Side-chain replacements in a minibinder against a Vibrio HPt domain-containing protein

The binder covers a largely helical face of the target, an HPt domain-containing protein from Vibrio. On this surface, leucine, methionine and isoleucine side chains lie among small polar residues and a few charged ones.

Target sequence: MIDLTHFWNAADHDPVLAQQLAEMYIDTVQQTAAQVDDALNNDDRHMICELVHRLKGSTAILGFSQQQSTLDELYQYSKSATMIELTSMPHDIQTLLSPILDRLRREFTE

Starting binder, 82 residues: MTREELAKEVERKKNRHALQLFLILKDNPNLTNTEKMFIIVDNKDPLMELIKDMNDEEKIAKLEEIIAELEEEYAALEAAAQ

Predicted complex (target, then binder):
């Protein structure tokens, strides 16, 4: 389901680099979702927007263009929605990206 | 070169610079994986402009300078937070 062609290109077709890059991305997604949750608790819209924008960039660098496009929609939403409406954002991020994380774990870390 | 072909070439160059940042950062013991990833994201486009005329040796040296400056900034932020 998840195409890894562009991810392998990002890792220069090197299995050691691919494993390291996969671990880095997995950690980034998990930590970013937690940081968005913390920013929600602090009513910090600016931090939510920055975190989502950086997550979009991280996802784009690795070549997951479908999820990148949805993250761009979430980024635009984060700029205008109410803080109550953004309460689901950490869950929405994890739901969107979990297929990537599952595929990377099976291919490179498990 | 068509517009589509130019866009693909620009994307390849961005990925190459991101890979260079990754190679420098991957074994740095002072940074978390999230910090490494966000440094790559925040610096790939401005870095591309800054180093576009540099040779490979100059690029590596410049990236090492940027990482050293960021390590100092993170250390200062940690000290201020305590």

All structures are models, and every binding outcome is computed from them rather than measured. At the outset, binder helix 1 lies against target D12, L17, Q20, L21 and M24, while helix 2 runs from target M24, D27 and T28 across to R54, G57, S58 and I61. Each round makes replacements in the best binder so far, called the template, and is compared with it.

Round 1. The replacements are K26→H/K36→M/V41→T. In the template, K26 of helix 1 touches target L17; in helix 2, K36 touches target M24, and V41 meets target G57, S58 and I61. Predicted affinity turns out far lower, and the template stays. The variant cannot be placed reliably on the target, so its contacts are unknown. Two positive charges are lost and a hydroxyl enters a nonpolar contact, but this round cannot separate their effects.

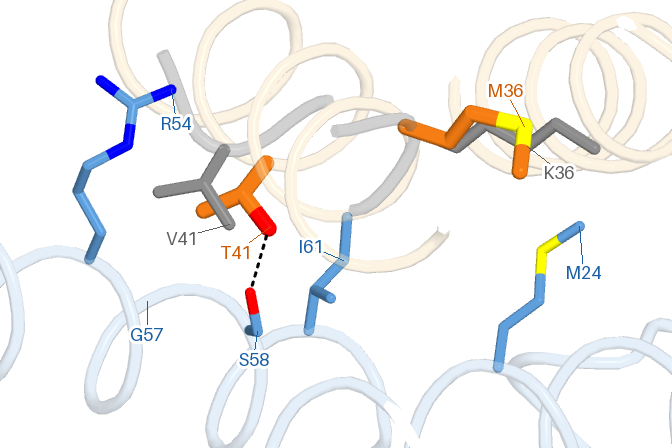
V41→T and K36→M near target M24, R54, G57, S58 and I61, with old side chains gray, new ones orange and target residues blue. In every panel, a dashed line is a polar contact in that particular model; the text counts only contacts that most of the models share.

Round 2. K8→E reverses the charge at a helix 1 position that makes no consistent contact with the target. The change appears to boost predicted binding and is carried forward. The glutamate makes no such contact either. A more favorable charge balance along the helix is possible, but the contacts do not explain the gain.

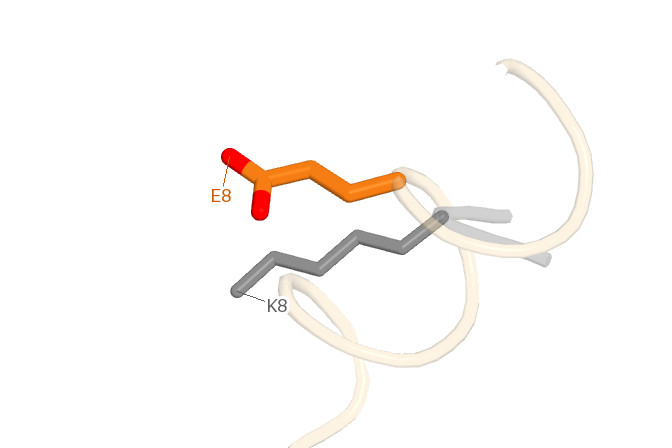
K8→E, with no target residue near enough to draw.

Round 3. K36→M is modeled alone, replacing the lysine that rests against target M24. It appears to impair binding severely and is discarded. Again no dependable complex emerges, so this replacement is enough to produce a loss like that of round 1. Methionine preserves a long, flexible chain, which suggests that the charged end of lysine is what matters, although no partner for it is evident.

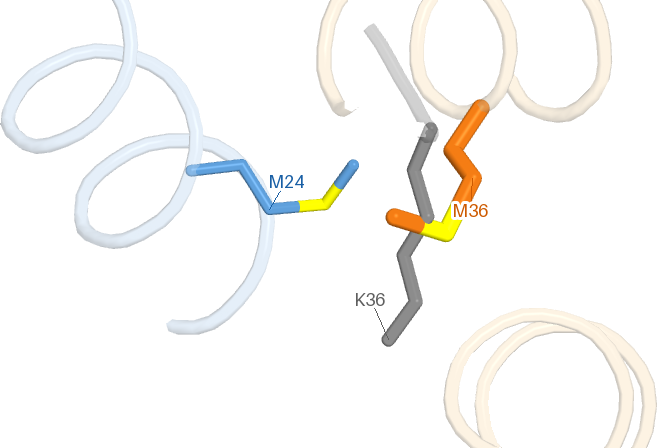
K36→M beside target M24.

Round 4. The replacements are N15→D/H17→F/K44→Y. Binder N15 grazes target I61, H17 has no regular target partner, and K44 lies against target I61. Predicted affinity improves greatly, and all three enter the template. D15 forms a hydrogen bond with target H6, F17 stays off the interface, and Y44 keeps the contact with I61. A carboxylate is a good acceptor for histidine, and an aromatic ring offers isoleucine a broad nonpolar face. Either could help, but no single replacement can be credited.

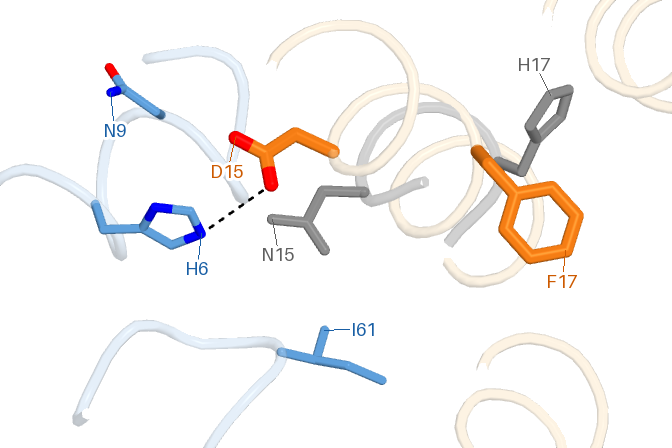
N15→D and H17→F, shown with target H6, N9 and I61.

Round 5. N43→K adds a positive charge at a helix 2 position with no persistent target contact. Computed affinity is essentially unchanged, and N43 is retained. The lysine also finds no partner, so this position probably has little bearing on the interface.

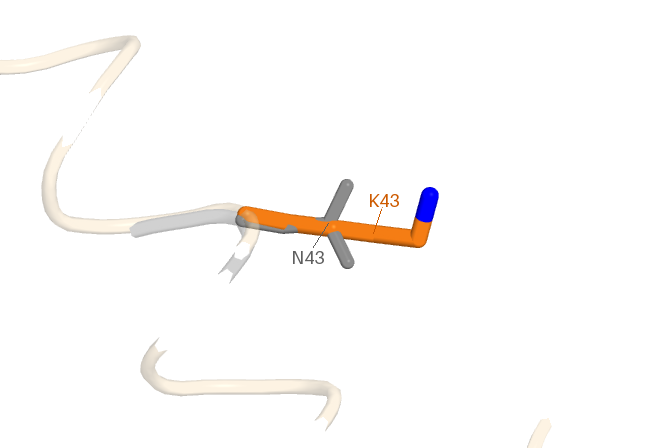
N43→K, with no target residue within drawing range.

Round 6. The replacements are R16→P/K36→Q/Y44→F. Binder R16 brushes target D12, K36 touches target M24, and Y44 touches target I61. The set appears to compromise predicted binding severely and is dropped. No trustworthy bound arrangement is obtained. Proline lacks a backbone amide hydrogen and may disrupt helix 1, while glutamine removes the same charge that was lost in round 3. Both are plausible causes, and neither is isolated.

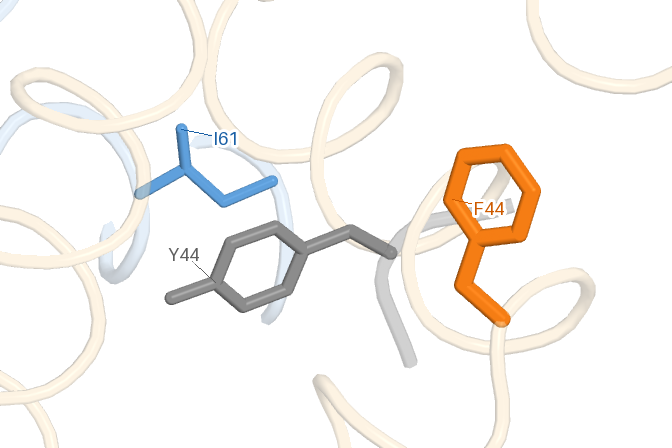
Y44→F near target I61, with the variant superimposed on the earlier design's pose.

Round 7. M37→Q puts a polar amide in the middle of helix 2, where methionine meets target M24, T28 and S58. Modeled binding appears unaffected, and the template stands. Glutamine reaches the same three residues, probably because its length is similar and the two target hydroxyls make the site partly polar. Binder I40 gains contact with target M24, and V41 trades target S58 for R54. Binder K36 loses its contact with M24, suggesting that this contact alone does not explain the importance of the lysine.

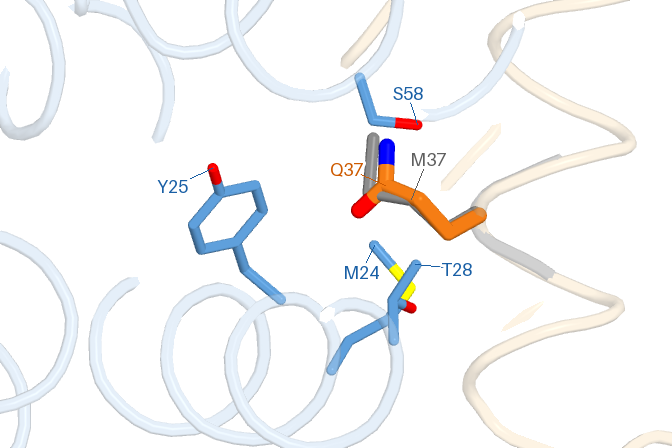
M37→Q among target M24, Y25, T28 and S58.

Round 8. K26→L replaces the lysine lying against target L17 with a branched hydrophobic residue. Predicted affinity stays level with the template, which keeps K26. The leucine contacts target Q20 instead, and binder L19 picks up target A11. The charge at position 26 therefore seems dispensable.

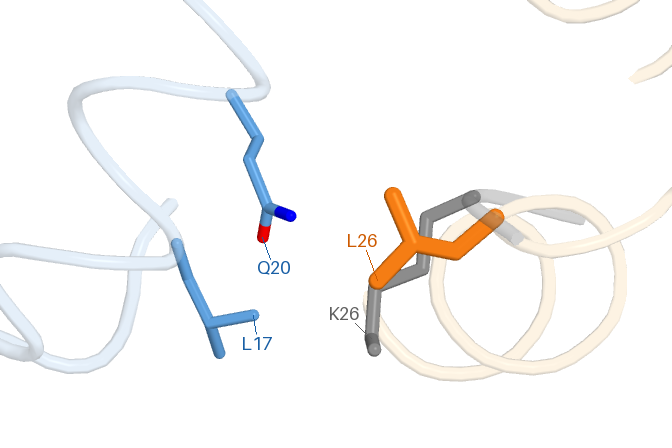
K26→L with target L17 and Q20.

Round 9. The replacements are D27→N/V41→I/Y44→W. Binder D27, in a loop, lightly touches target Q20; V41 sits over target G57 and S58, and Y44 over target I61. Predicted affinity turns out about the same, and none is adopted. N27 remains marginal, I41 extends its contacts to target R54 and I61, and W44 stays on I61. This patch seems to accommodate larger side chains without rewarding them, although opposing effects could be hidden within the set.

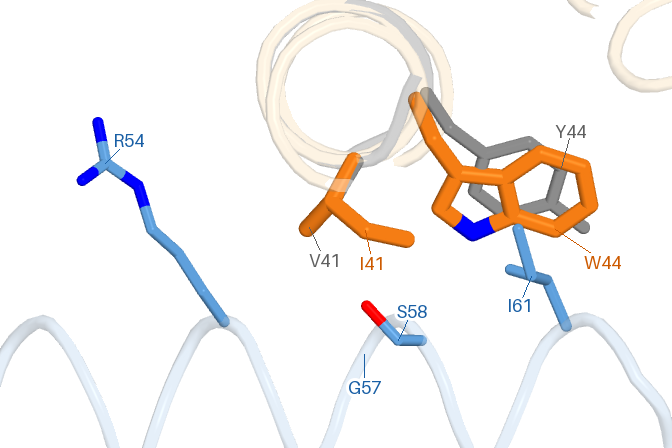
V41→I and Y44→W over target R54, G57, S58 and I61.

Round 10. K26→M puts an unbranched, uncharged chain in place of the lysine at target L17. The prediction is neutral, and the template is kept. Methionine only skims target L17 and Q20. Binder D15, L19 and I40 gain contacts with target A10, L17 and M24, respectively, while binder F22 loses L17 and K36 loses M24. As in round 8, contacts seem to redistribute without net benefit.

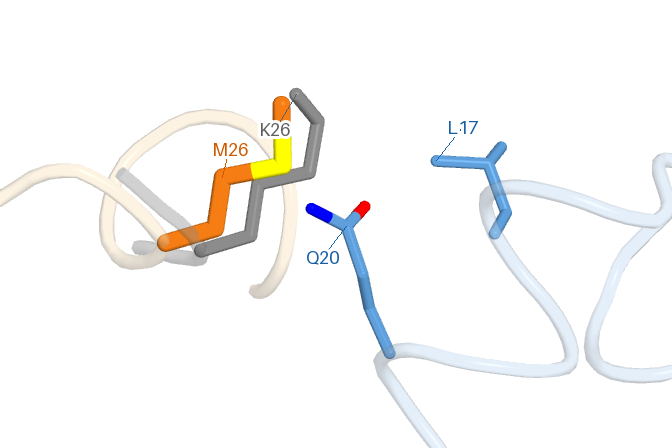
K26→M with target L17 and Q20.

Round 11. D45→M removes a negative charge from helix 2, where aspartate makes glancing contact with target H53 and G57. Modeled binding appears unaltered, so D45 remains. Methionine just reaches G57, and probably buries too little surface to profit from its hydrophobicity.

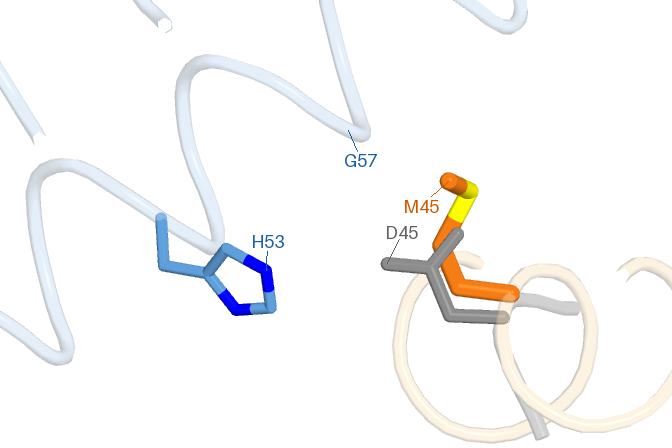
D45→M near target H53 and G57.

Round 12. Y44→F, now on its own, removes the hydroxyl from the ring that contacts target I61. Expected affinity does not depart appreciably from the template, and Y44 stays. Phenylalanine preserves the contact, so the hydroxyl seems unnecessary. The loss in round 6 thus more likely comes from R16→P, K36→Q or both.

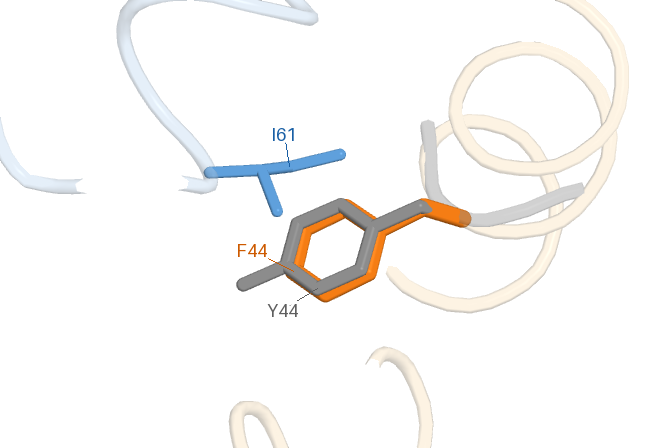
Y44→F against target I61.

Round 13. A75→E introduces a charge into helix 3, at a position that does not engage the target. Computed affinity comes out much as before, and the replacement is not kept. The glutamate also stays clear of the target, consistent with helix 3 serving as scaffold.

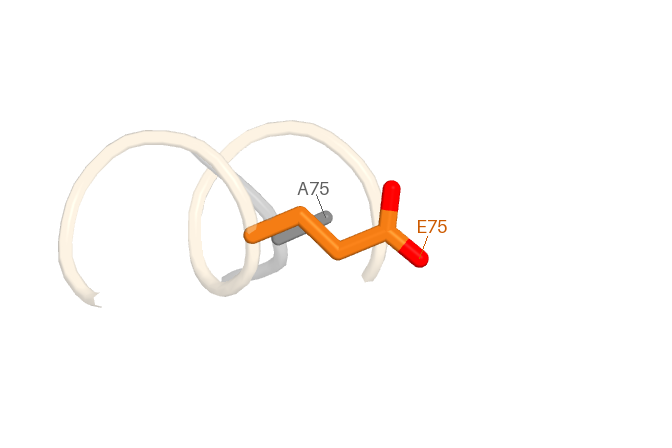
A75→E, with no target residue close enough to show.

Round 14. F38→N exchanges a large ring, in contact with target T28, T32 and R54, for a small amide. The effect on predicted binding appears neutral, and F38 is retained. Asparagine keeps only the R54 contact. The ring's contacts with the two threonines evidently add little, perhaps because this part of the surface is fairly polar.

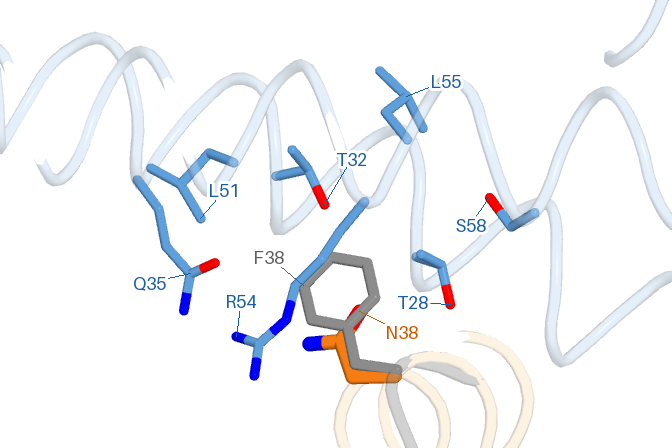
F38→N with target residues including T28, T32 and R54.

Round 15. L23→K places a charged residue where a helix 1 leucine touches target L17. The model indicates about equal binding, and the template carries on. Lysine makes no lasting target contact, while binder L19 gains target A11. The lost leucine pairing may be peripheral, or the new contact may compensate.

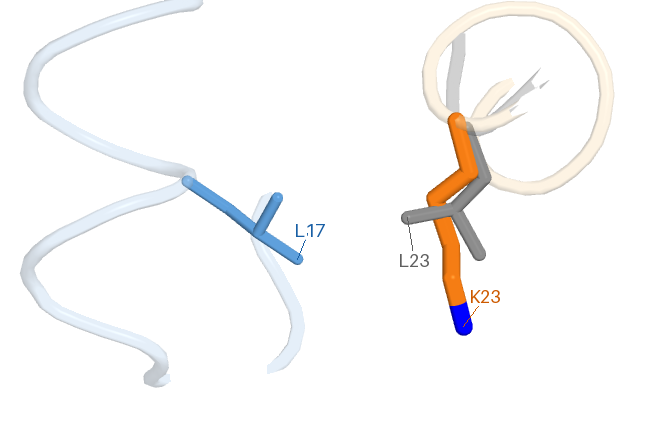
L23→K near target L17.

Round 16. L47→V shortens a helix 2 side chain that has no stable contact with the target. Predicted affinity improves, and the variant becomes the template. Valine makes no direct contact either, but binder D15 now sits against target H6 and N9 and adds a hydrogen bond to N9. The smaller side chain may let the binder's helices settle differently, bringing D15 closer to its partners.

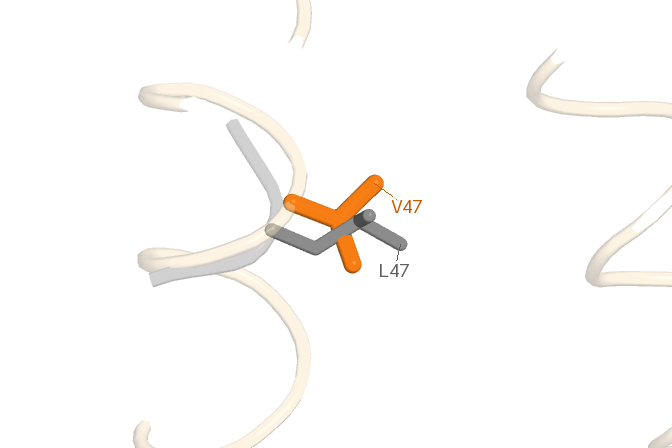
L47→V, with no target residue near enough to include.

Round 17. The replacements are L19→A/V41→I/Y44→M. Binder L19 spans target A10, A11 and D12, V41 meets target G57, S58 and I61, and Y44 touches I61. Predicted affinity turns out similar, and the template is unchanged. A19 reaches only A10, while I41 and M44 keep their predecessors' partners. In this combination, a flexible nonpolar chain seems able to stand in for the ring at position 44.

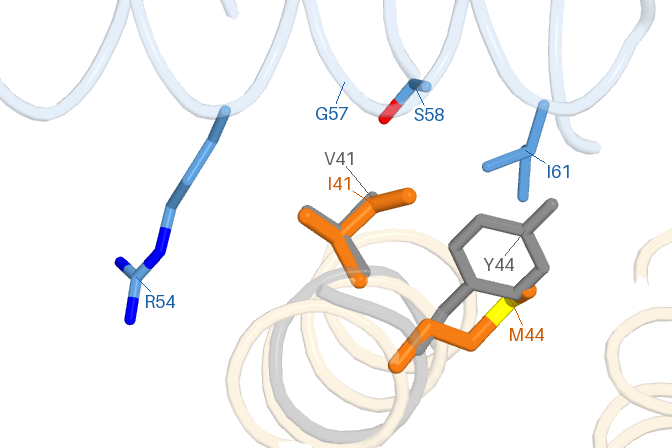
V41→I and Y44→M beside target R54, G57, S58 and I61.

The best design overall comes from round 16 and carries K8→E/N15→D/H17→F/K44→Y/L47→V. It is predicted to bind far better than the starting binder, with a confidently modeled interface.

Final binder: MTREELAEEVERKKDRFALQLFLILKDNPNLTNTEKMFIIVDNYDPVMELIKDMNDEEKIAKLEEIIAELEEEYAALEAAAQ

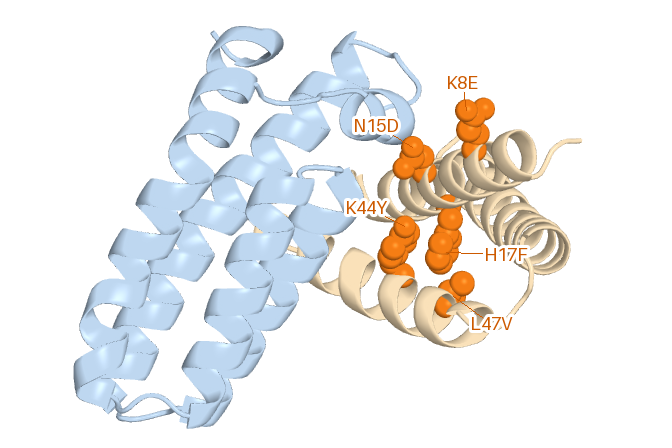
The whole final complex, with the target pale blue, the binder pale orange and side chains that differ from the start as orange spheres.

The predictions favor a binder with nonpolar contacts flanked by polar ones. Binder F22 covers target L17, Q20, L21 and M24, and M37 meets target M24, T28 and S58, where glutamine also serves. At target G57, S58 and I61, the models accept valine or, within combined replacements, isoleucine at binder position 41, and a large uncharged side chain at 44. Around these, binder D15 hydrogen-bonds to target H6 and N9, binder D27 to target Q20, and binder N33 to target D27. Binder R16 and D42 form salt bridges with target D12 and R54, respectively. F22, N33 and D42 are never varied, so their roles rest on the modeled structure alone.

The predictions also favor keeping lysine at binder position 36: methionine alone causes a large loss, and every variant lacking the lysine fares poorly. Proline at position 16 is best avoided, though its effect is not isolated. Binder positions 23, 26, 38 and 45 tolerate quite different chemistry, and added hydrophobicity at 26 or 45 brings no predicted gain. Away from the interface, the models prefer glutamate at position 8 and valine at 47, so residues that never touch this target also deserve attention.